# Minibinder variants against a bacterial polymerase nucleotidyl transferase domain-containing protein

The target is a polymerase nucleotidyl transferase domain-containing protein from bacteria.

Target sequence, possibly a single domain of the protein: MIDLDTYQTQIADICKALAIKRLDLVGSAARDDFCPLDSDIDVLVEFEGSADLFHRYFELKARLEALFGKKVDVIQARAVKNPYVRKTIERDRILVYGA

Starting minibinder sequence: GAEEIKKEVEKALKKYRKIFKDSPALQRLFDIFEQMVERFFNDIEDIQEMLKKAEKDKKLRKKLLKDIGELKRDIRGLLKEFKEYMKEQWKLMN

A model of the two together, with the target as the first chain:
Amino acid sequence: MIDLDTYQTQIADICKALAIKRLDLVGSAARDDFCPLDSDIDVLVEFEGSADLFHRYFELKARLEALFGKKVDVIQARAVKNPYVRKTIERDRILVYGA
Amino acid sequence: GAEEIKKEVEKALKKYRKIFKDSPALQRLFDIFEQMVERFFNDIEDIQEMLKKAEKDKKLRKKLLKDIGELKRDIRGLLKEFKEYMKEQWKLMN
């Protein structure tokens, strides 16, 4: 599992700047079997509103990659409507920012 | 439907990759945009398969069709925003 305490302030600043309602770690980054050298980081994001979604998506991905020094896959909650896929993605989720 | 929107996205990406072929930064941005919209299309495909299996469940079919509509609207909004961003990039480079 990735150490969120190290990055908490920087992640909060990024999320505030991009009007993010909620951000979670998901997949292997949220599990004890996370390998920092090998594993990509998956995050699930809920953006506030629907304006400038491409810009906010691009900036979130870029800023988290710079922060973690690793590839970050950004999954938008609004892009996952299939309940079975959503359940699989959300099974291993850890709240990082938001309500 | 969704195939029509997918062709529109592919056409736009092909166009702008050619126009900005000498900008590695913009090629990376095109890759990110393509990855972003691919998740929407994948979910549409999954829901279309669920529709085939839900022929007699009117309530589920209504929800699934609504979900597809929302995904299509989101893709069209993303494509519009992408095109506007590319027009600004062209102005800055010329």

All structures and shifts in binding described here are computed predictions rather than measurements.

## 1. E81Q

The change E81Q, in helix 3 of the binder, ranks about the same as the starting design. Binder Glu81 lies against target Asp52 and Phe54 and hydrogen bonds to the backbone of target Leu53, Phe54 and His55. This puts its negative charge close to that of Asp52.

Glutamine removes the pairing of like charges, still touches Asp52 and bonds to the backbone of target Ser50 and Leu53. Elsewhere, binder Met50 loses contact with target Tyr84. Either polar side chain seems able to hold this stretch of backbone, and the starting design remains the current lead.

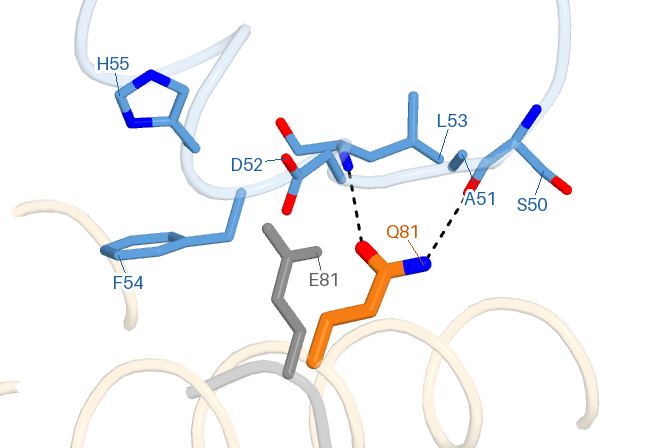
E81Q beside target Ser50 to His55, with the old side chain in gray, the new one in orange and the target's residues in blue. In every panel, a dashed line is a polar contact in that particular model; the description keeps to bonds found in a majority of the models.

## 2. F40I

In helix 2, F40I is predicted to weaken binding greatly. The ring of binder Phe40 rests on target Arg78 and Ala79 in the current lead. With isoleucine, the model cannot place the binder reliably, so there are no new contacts to compare. A shorter, branched side chain may fail to cover the surface that the flat ring reaches. Phe40 is kept.

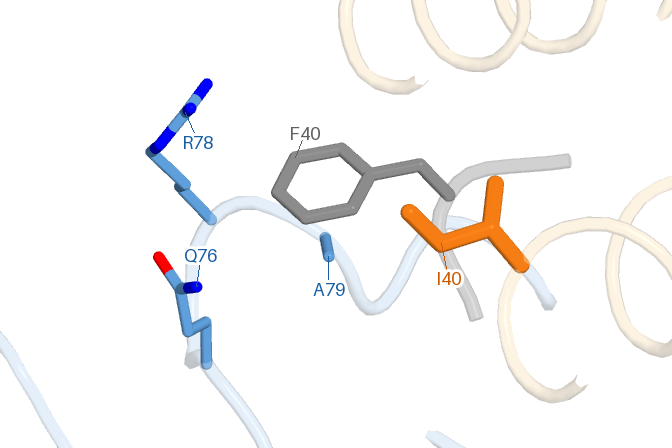
F40I with target Gln76, Arg78 and Ala79.

## 3. E81L

The calculation strongly disfavors E81L. Leucine has no side-chain group that could take over the hydrogen bonds from binder Glu81 to the target backbone at Leu53, Phe54 and His55. The modelled complex is too uncertain to show where it settles. Since neutral glutamine is tolerated here, the likely cost is the loss of hydrogen bonding rather than of charge. The change is dropped.

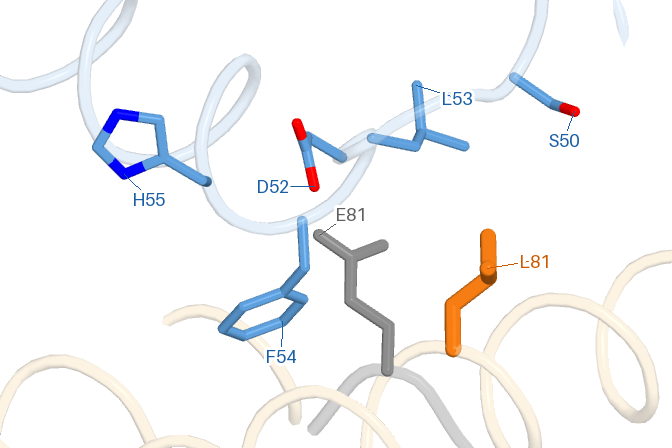
E81L near target Ser50, Asp52, Leu53, Phe54 and His55.

## 4. F33M

With F33M in helix 2, the binder is much less likely to bind, by the model. Binder Phe33 meets target Phe54 in the current lead, pairing two aromatic side chains. Methionine is also hydrophobic, but it is flexible and has no flat face, which may make it a poor partner for that ring. The variant yields no dependable structure against which to check this idea, and Phe33 stays.

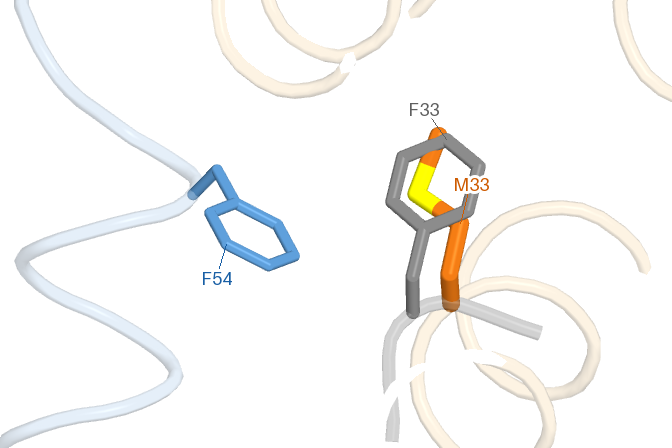
F33M and target Phe54.

## 5. D43Y

D43Y, also in helix 2, ranks far worse than the current lead. Binder Asp43 fits against target Ala79, Val80, Lys81 and Asn82, and hydrogen bonds to the loop backbone at Lys81 and Asn82. Tyrosine touches only Ala79 and Val80 and makes neither bond. Binder Phe40 also loses its contact with target Arg78.

A small carboxylate is well suited to accepting hydrogen bonds from the backbone amides of a loop. The bulky ring probably removes that anchor and disturbs the neighboring packing too. Asp43 is retained.

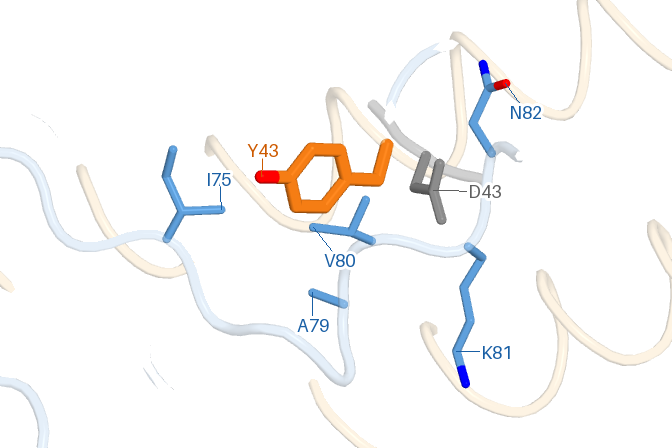
D43Y with target Ile75 and Ala79 to Asn82.

## 6. E70Q

The helix 3 variant E70Q is expected to be a much weaker binder. In the current lead, binder Glu70 forms a salt bridge with target Lys81. Glutamine has nearly the same shape but no charge, and the calculation finds no trustworthy arrangement of the complex. This suggests that Lys81 needs a negatively charged partner, a role that Glu70 fills in this design. The current lead is unchanged.

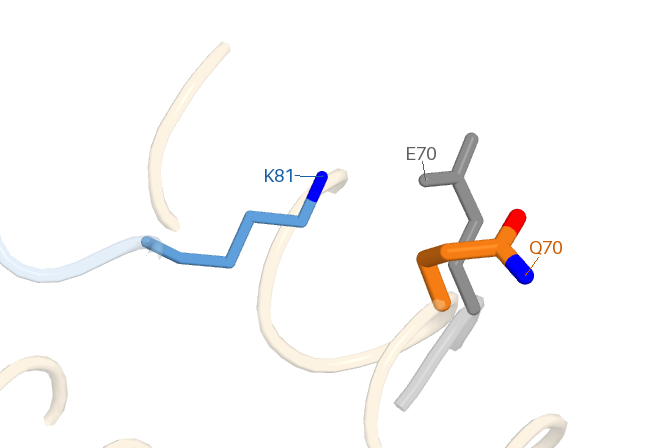
E70Q next to target Lys81.

## 7. L71D

L71D, one residue further along helix 3, is predicted to strengthen binding. Binder Leu71 lies against target Ala79 and Lys81. Aspartate gives up that nonpolar packing and forms a salt bridge with Lys81, while binder Glu70 loses its own bridge and simply rests against the lysine. Nearby, binder Met50 trades target Tyr84 for Asn82, and binder Asp43 no longer packs against Asn82.

The lysine thus switches acidic partners, and position 71 may offer the better geometry for the pair. The L71D variant becomes the current lead.

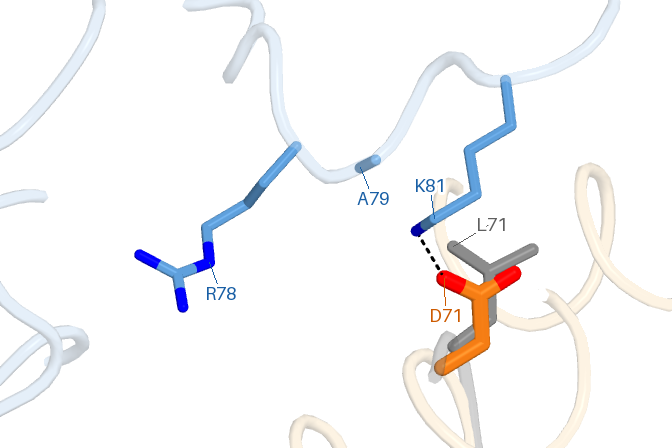
L71D with target Arg78, Ala79 and Lys81.

## 8. I47L

The calculation favors I47L, in helix 2. Binder Ile47 only grazes target Lys81 in the current lead, whereas leucine makes full contact with it. Binder Met50 loses its contact with target Asn82.

The two side chains are the same size, but leucine branches further from the backbone. That shape plausibly fits better along the hydrocarbon stem of the lysine, while binder Asp71 pairs with the charged tip. I47L is carried forward with L71D.

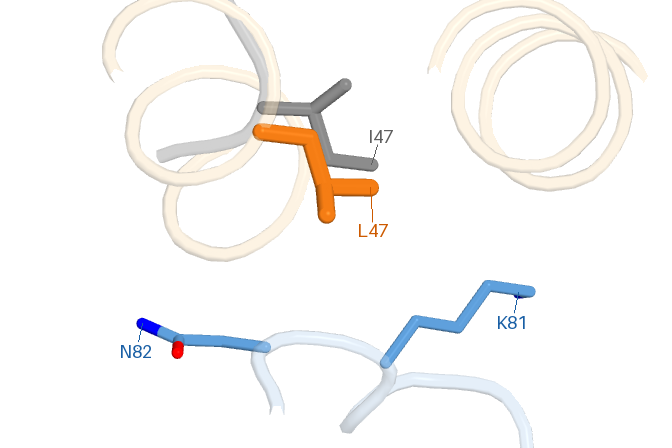
I47L beside target Lys81 and Asn82.

## 9. I32D

I32D, in helix 2, ranks better than the current lead. Binder Ile32 sits against Tyr57, Phe58 and Lys61 on a target helix, and aspartate keeps the contacts with Phe58 and Lys61. A negative charge near Lys61 may help, although no salt bridge is modelled.

The surrounding packing also shifts. Binder Phe33 gains target Phe58, binder Phe40 gains target Gln76, and binder Phe82 gains target Phe54. Meanwhile, binder Leu29 and Met36 leave target Phe54, and Met36 also leaves target Leu53. The contacts do not single out a cause for the improvement. I32D joins L71D and I47L in the current lead.

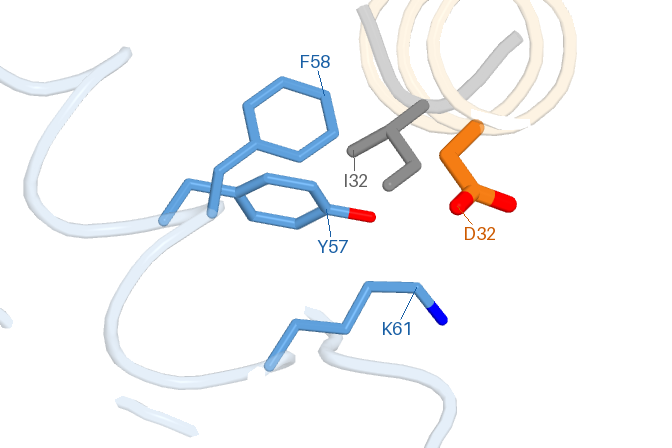
I32D with target Tyr57, Phe58 and Lys61.

## 10. E70D

Predicted binding is essentially unchanged by E70D. Binder Glu70 lies against target Lys81, and the shorter aspartate hardly reaches it. With binder Asp71 now supplying the salt bridge, close contact from position 70 appears to matter little. The current lead keeps Glu70.

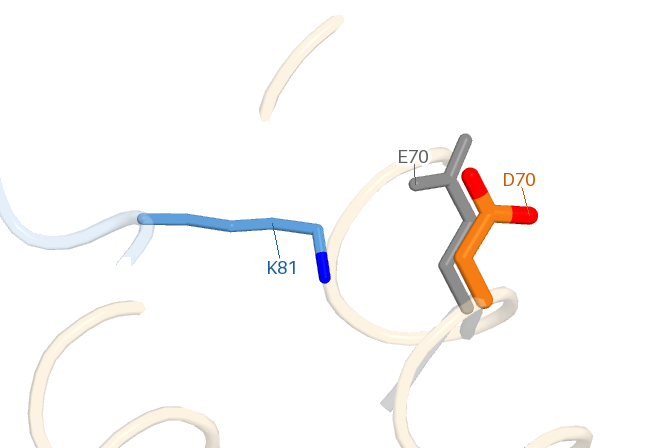
E70D and target Lys81.

## 11. D71Q

The D71Q variant ranks roughly level with the current lead. The salt bridge from binder Asp71 to target Lys81 is lost, but glutamine rests against the lysine and hydrogen bonds to the backbone of target Arg78. Binder Glu70 also resumes its salt bridge with Lys81.

These contacts probably make up for the loss, which fits the idea that the lysine needs an acidic partner and can take it from either position. Asp71 stays.

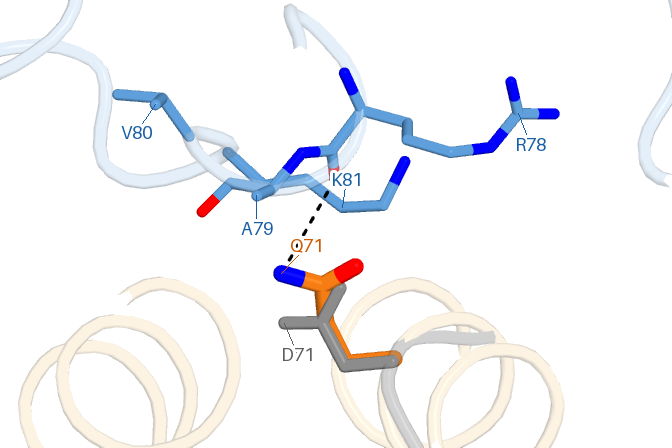
D71Q alongside target Arg78, Ala79, Val80 and Lys81.

## 12. Y85K

Y85K, in helix 3, is neither favored nor disfavored by the calculation. Binder Tyr85 touches target Phe54 in the current lead, and so does the lysine that replaces it. The long carbon chain of lysine can presumably supply enough nonpolar surface, so a ring seems unnecessary at this position. The change is not carried forward.

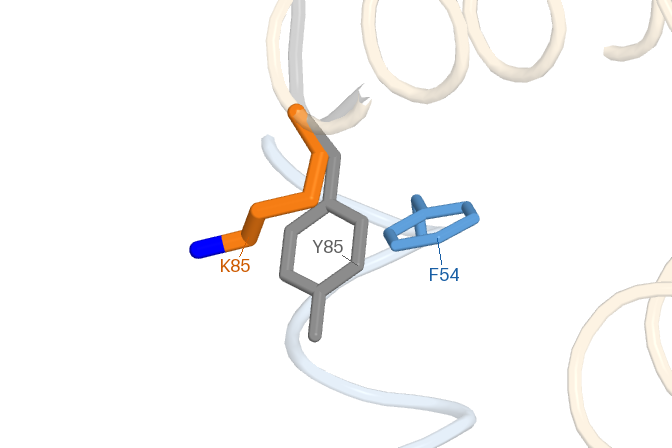
Y85K next to target Phe54.

## 13. D74S

By the model, the helix 3 variant D74S is about as likely to bind as the current lead. Binder Asp74 forms a salt bridge with target Arg78, whereas serine only brushes that arginine and target Leu53.

The bridge apparently adds little, perhaps because the attraction is offset by the cost of drawing both charges away from water. A salt bridge in a model is not always an important one. The current lead retains Asp74.

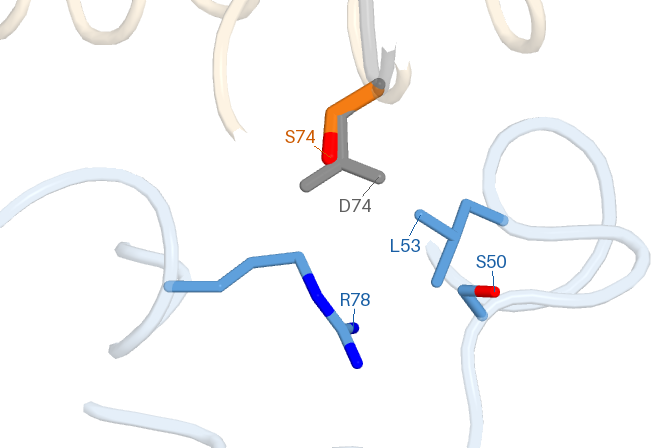
D74S with target Ser50, Leu53 and Arg78.

## 14. F40Y

F40Y leaves the ranking about where it is. Binder Phe40 now contacts target Gln76, Arg78 and Ala79, and tyrosine keeps the last two. Set beside the large drop with isoleucine in the starting design, this suggests that the aromatic ring is what matters. The added hydroxyl and the lost Gln76 contact have little net effect, and Phe40 remains.

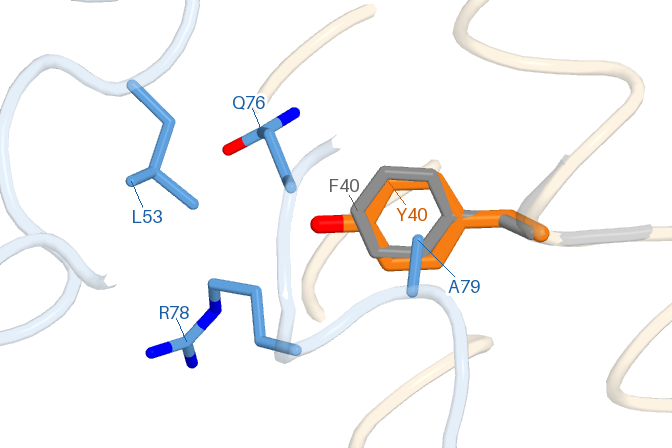
F40Y near target Leu53, Gln76, Arg78 and Ala79.

## 15. E81L

Made this time in the lead carrying I32D, I47L and L71D, E81L is predicted to weaken binding sharply. Binder Glu81 lies against target Asp52 and Phe54 and hydrogen bonds to the Phe54 backbone. Leucine exchanges all of this for contact with target Leu53.

The effects spread across the interface. Binder Phe33, Phe40 and Leu78 lose target Phe58, Gln76 and Leu53, respectively. Binder Gln35 gains a hydrogen bond to target Asp73, and binder Met36 and Met50 pick up target Phe54 and Tyr84, but these gains evidently do not compensate. Leucine fares badly in both backgrounds, supporting the inference that binder position 81 needs to hydrogen bond to the target backbone. Glu81 is kept.

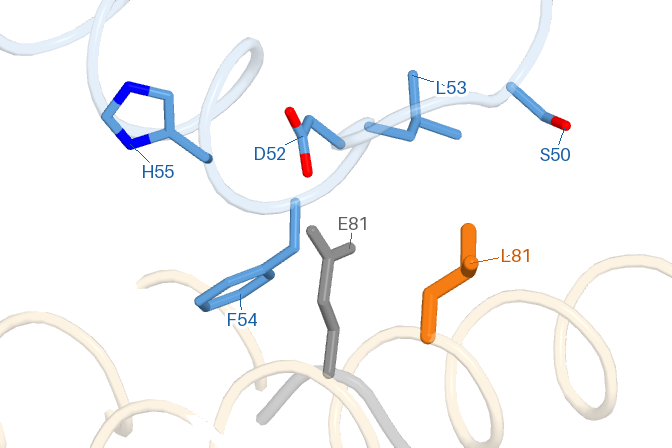
E81L with target Ser50 and Asp52 to His55.

## 16. D74W

D74W is expected to give a far weaker binder. Tryptophan replaces the salt bridge from binder Asp74 to target Arg78 with packing against target Ser50, Leu53 and Arg78. Binder Met36 gains target Phe58, but binder Phe40 loses target Gln76 and binder Glu70 loses target Lys81.

Serine gives up the same bridge without penalty, so bulk is the likelier problem. The large ring may push the binder out of its preferred position even as it makes contacts of its own. The change is dropped.

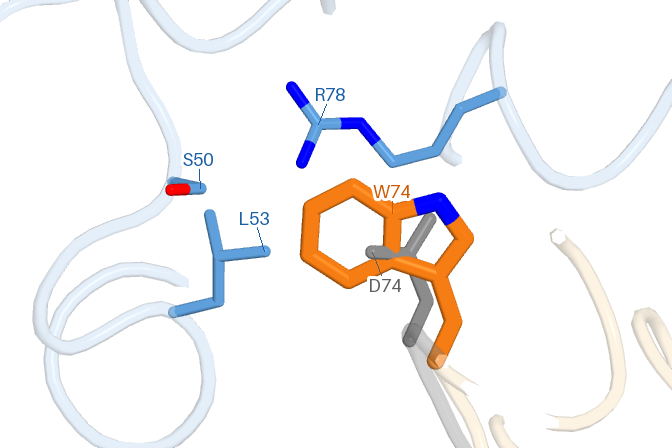
D74W beside target Ser50, Leu53 and Arg78.

## The final design

The best design overall carries I32D, I47L and L71D. It ranks far better than the starting design, and its interface is predicted with confidence.

Final sequence: GAEEIKKEVEKALKKYRKIFKDSPALQRLFDDFEQMVERFFNDIEDLQEMLKKAEKDKKLRKKLLKDIGEDKRDIRGLLKEFKEYMKEQWKLMN

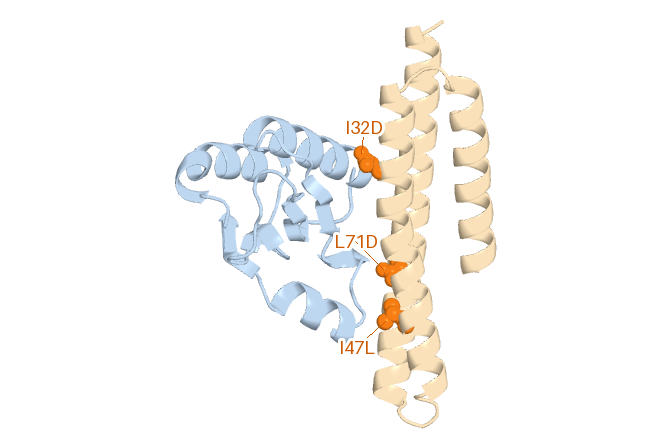
The whole final complex, with the target in pale blue, the binder in pale orange and the side chains changed by I32D, I47L and L71D as orange spheres.

## What this target wants from a binder

The predictions favor a binder that surrounds target Lys81 from helices 2 and 3. An acidic side chain pairs with its charge, from binder position 71 or 70, and leucine at 47 fits against it better than isoleucine does. Aspartate at 71 ranks above leucine, and glutamine does about as well as aspartate when binder Glu70 takes over the salt bridge.

They also favor polar side chains that reach the target backbone. Binder Asp43 holds the loop at target Lys81 and Asn82, and glutamate or glutamine at binder position 81 holds the stretch around target Leu53.

Aromatic rings are preferred at binder position 33, where phenylalanine meets target Phe54 and Phe58, and at 40, where phenylalanine or tyrosine covers target Arg78 and Ala79. At binder position 32, beside target Lys61, aspartate is favored over isoleucine. Binder positions 74 and 85 allow some freedom, accepting serine and lysine, respectively.

The changes to avoid, by the model, are methionine at 33, isoleucine at 40, leucine at 81, a bulky ring at 43 or 74, and removing the charge at 70 when no other acid pairs with target Lys81.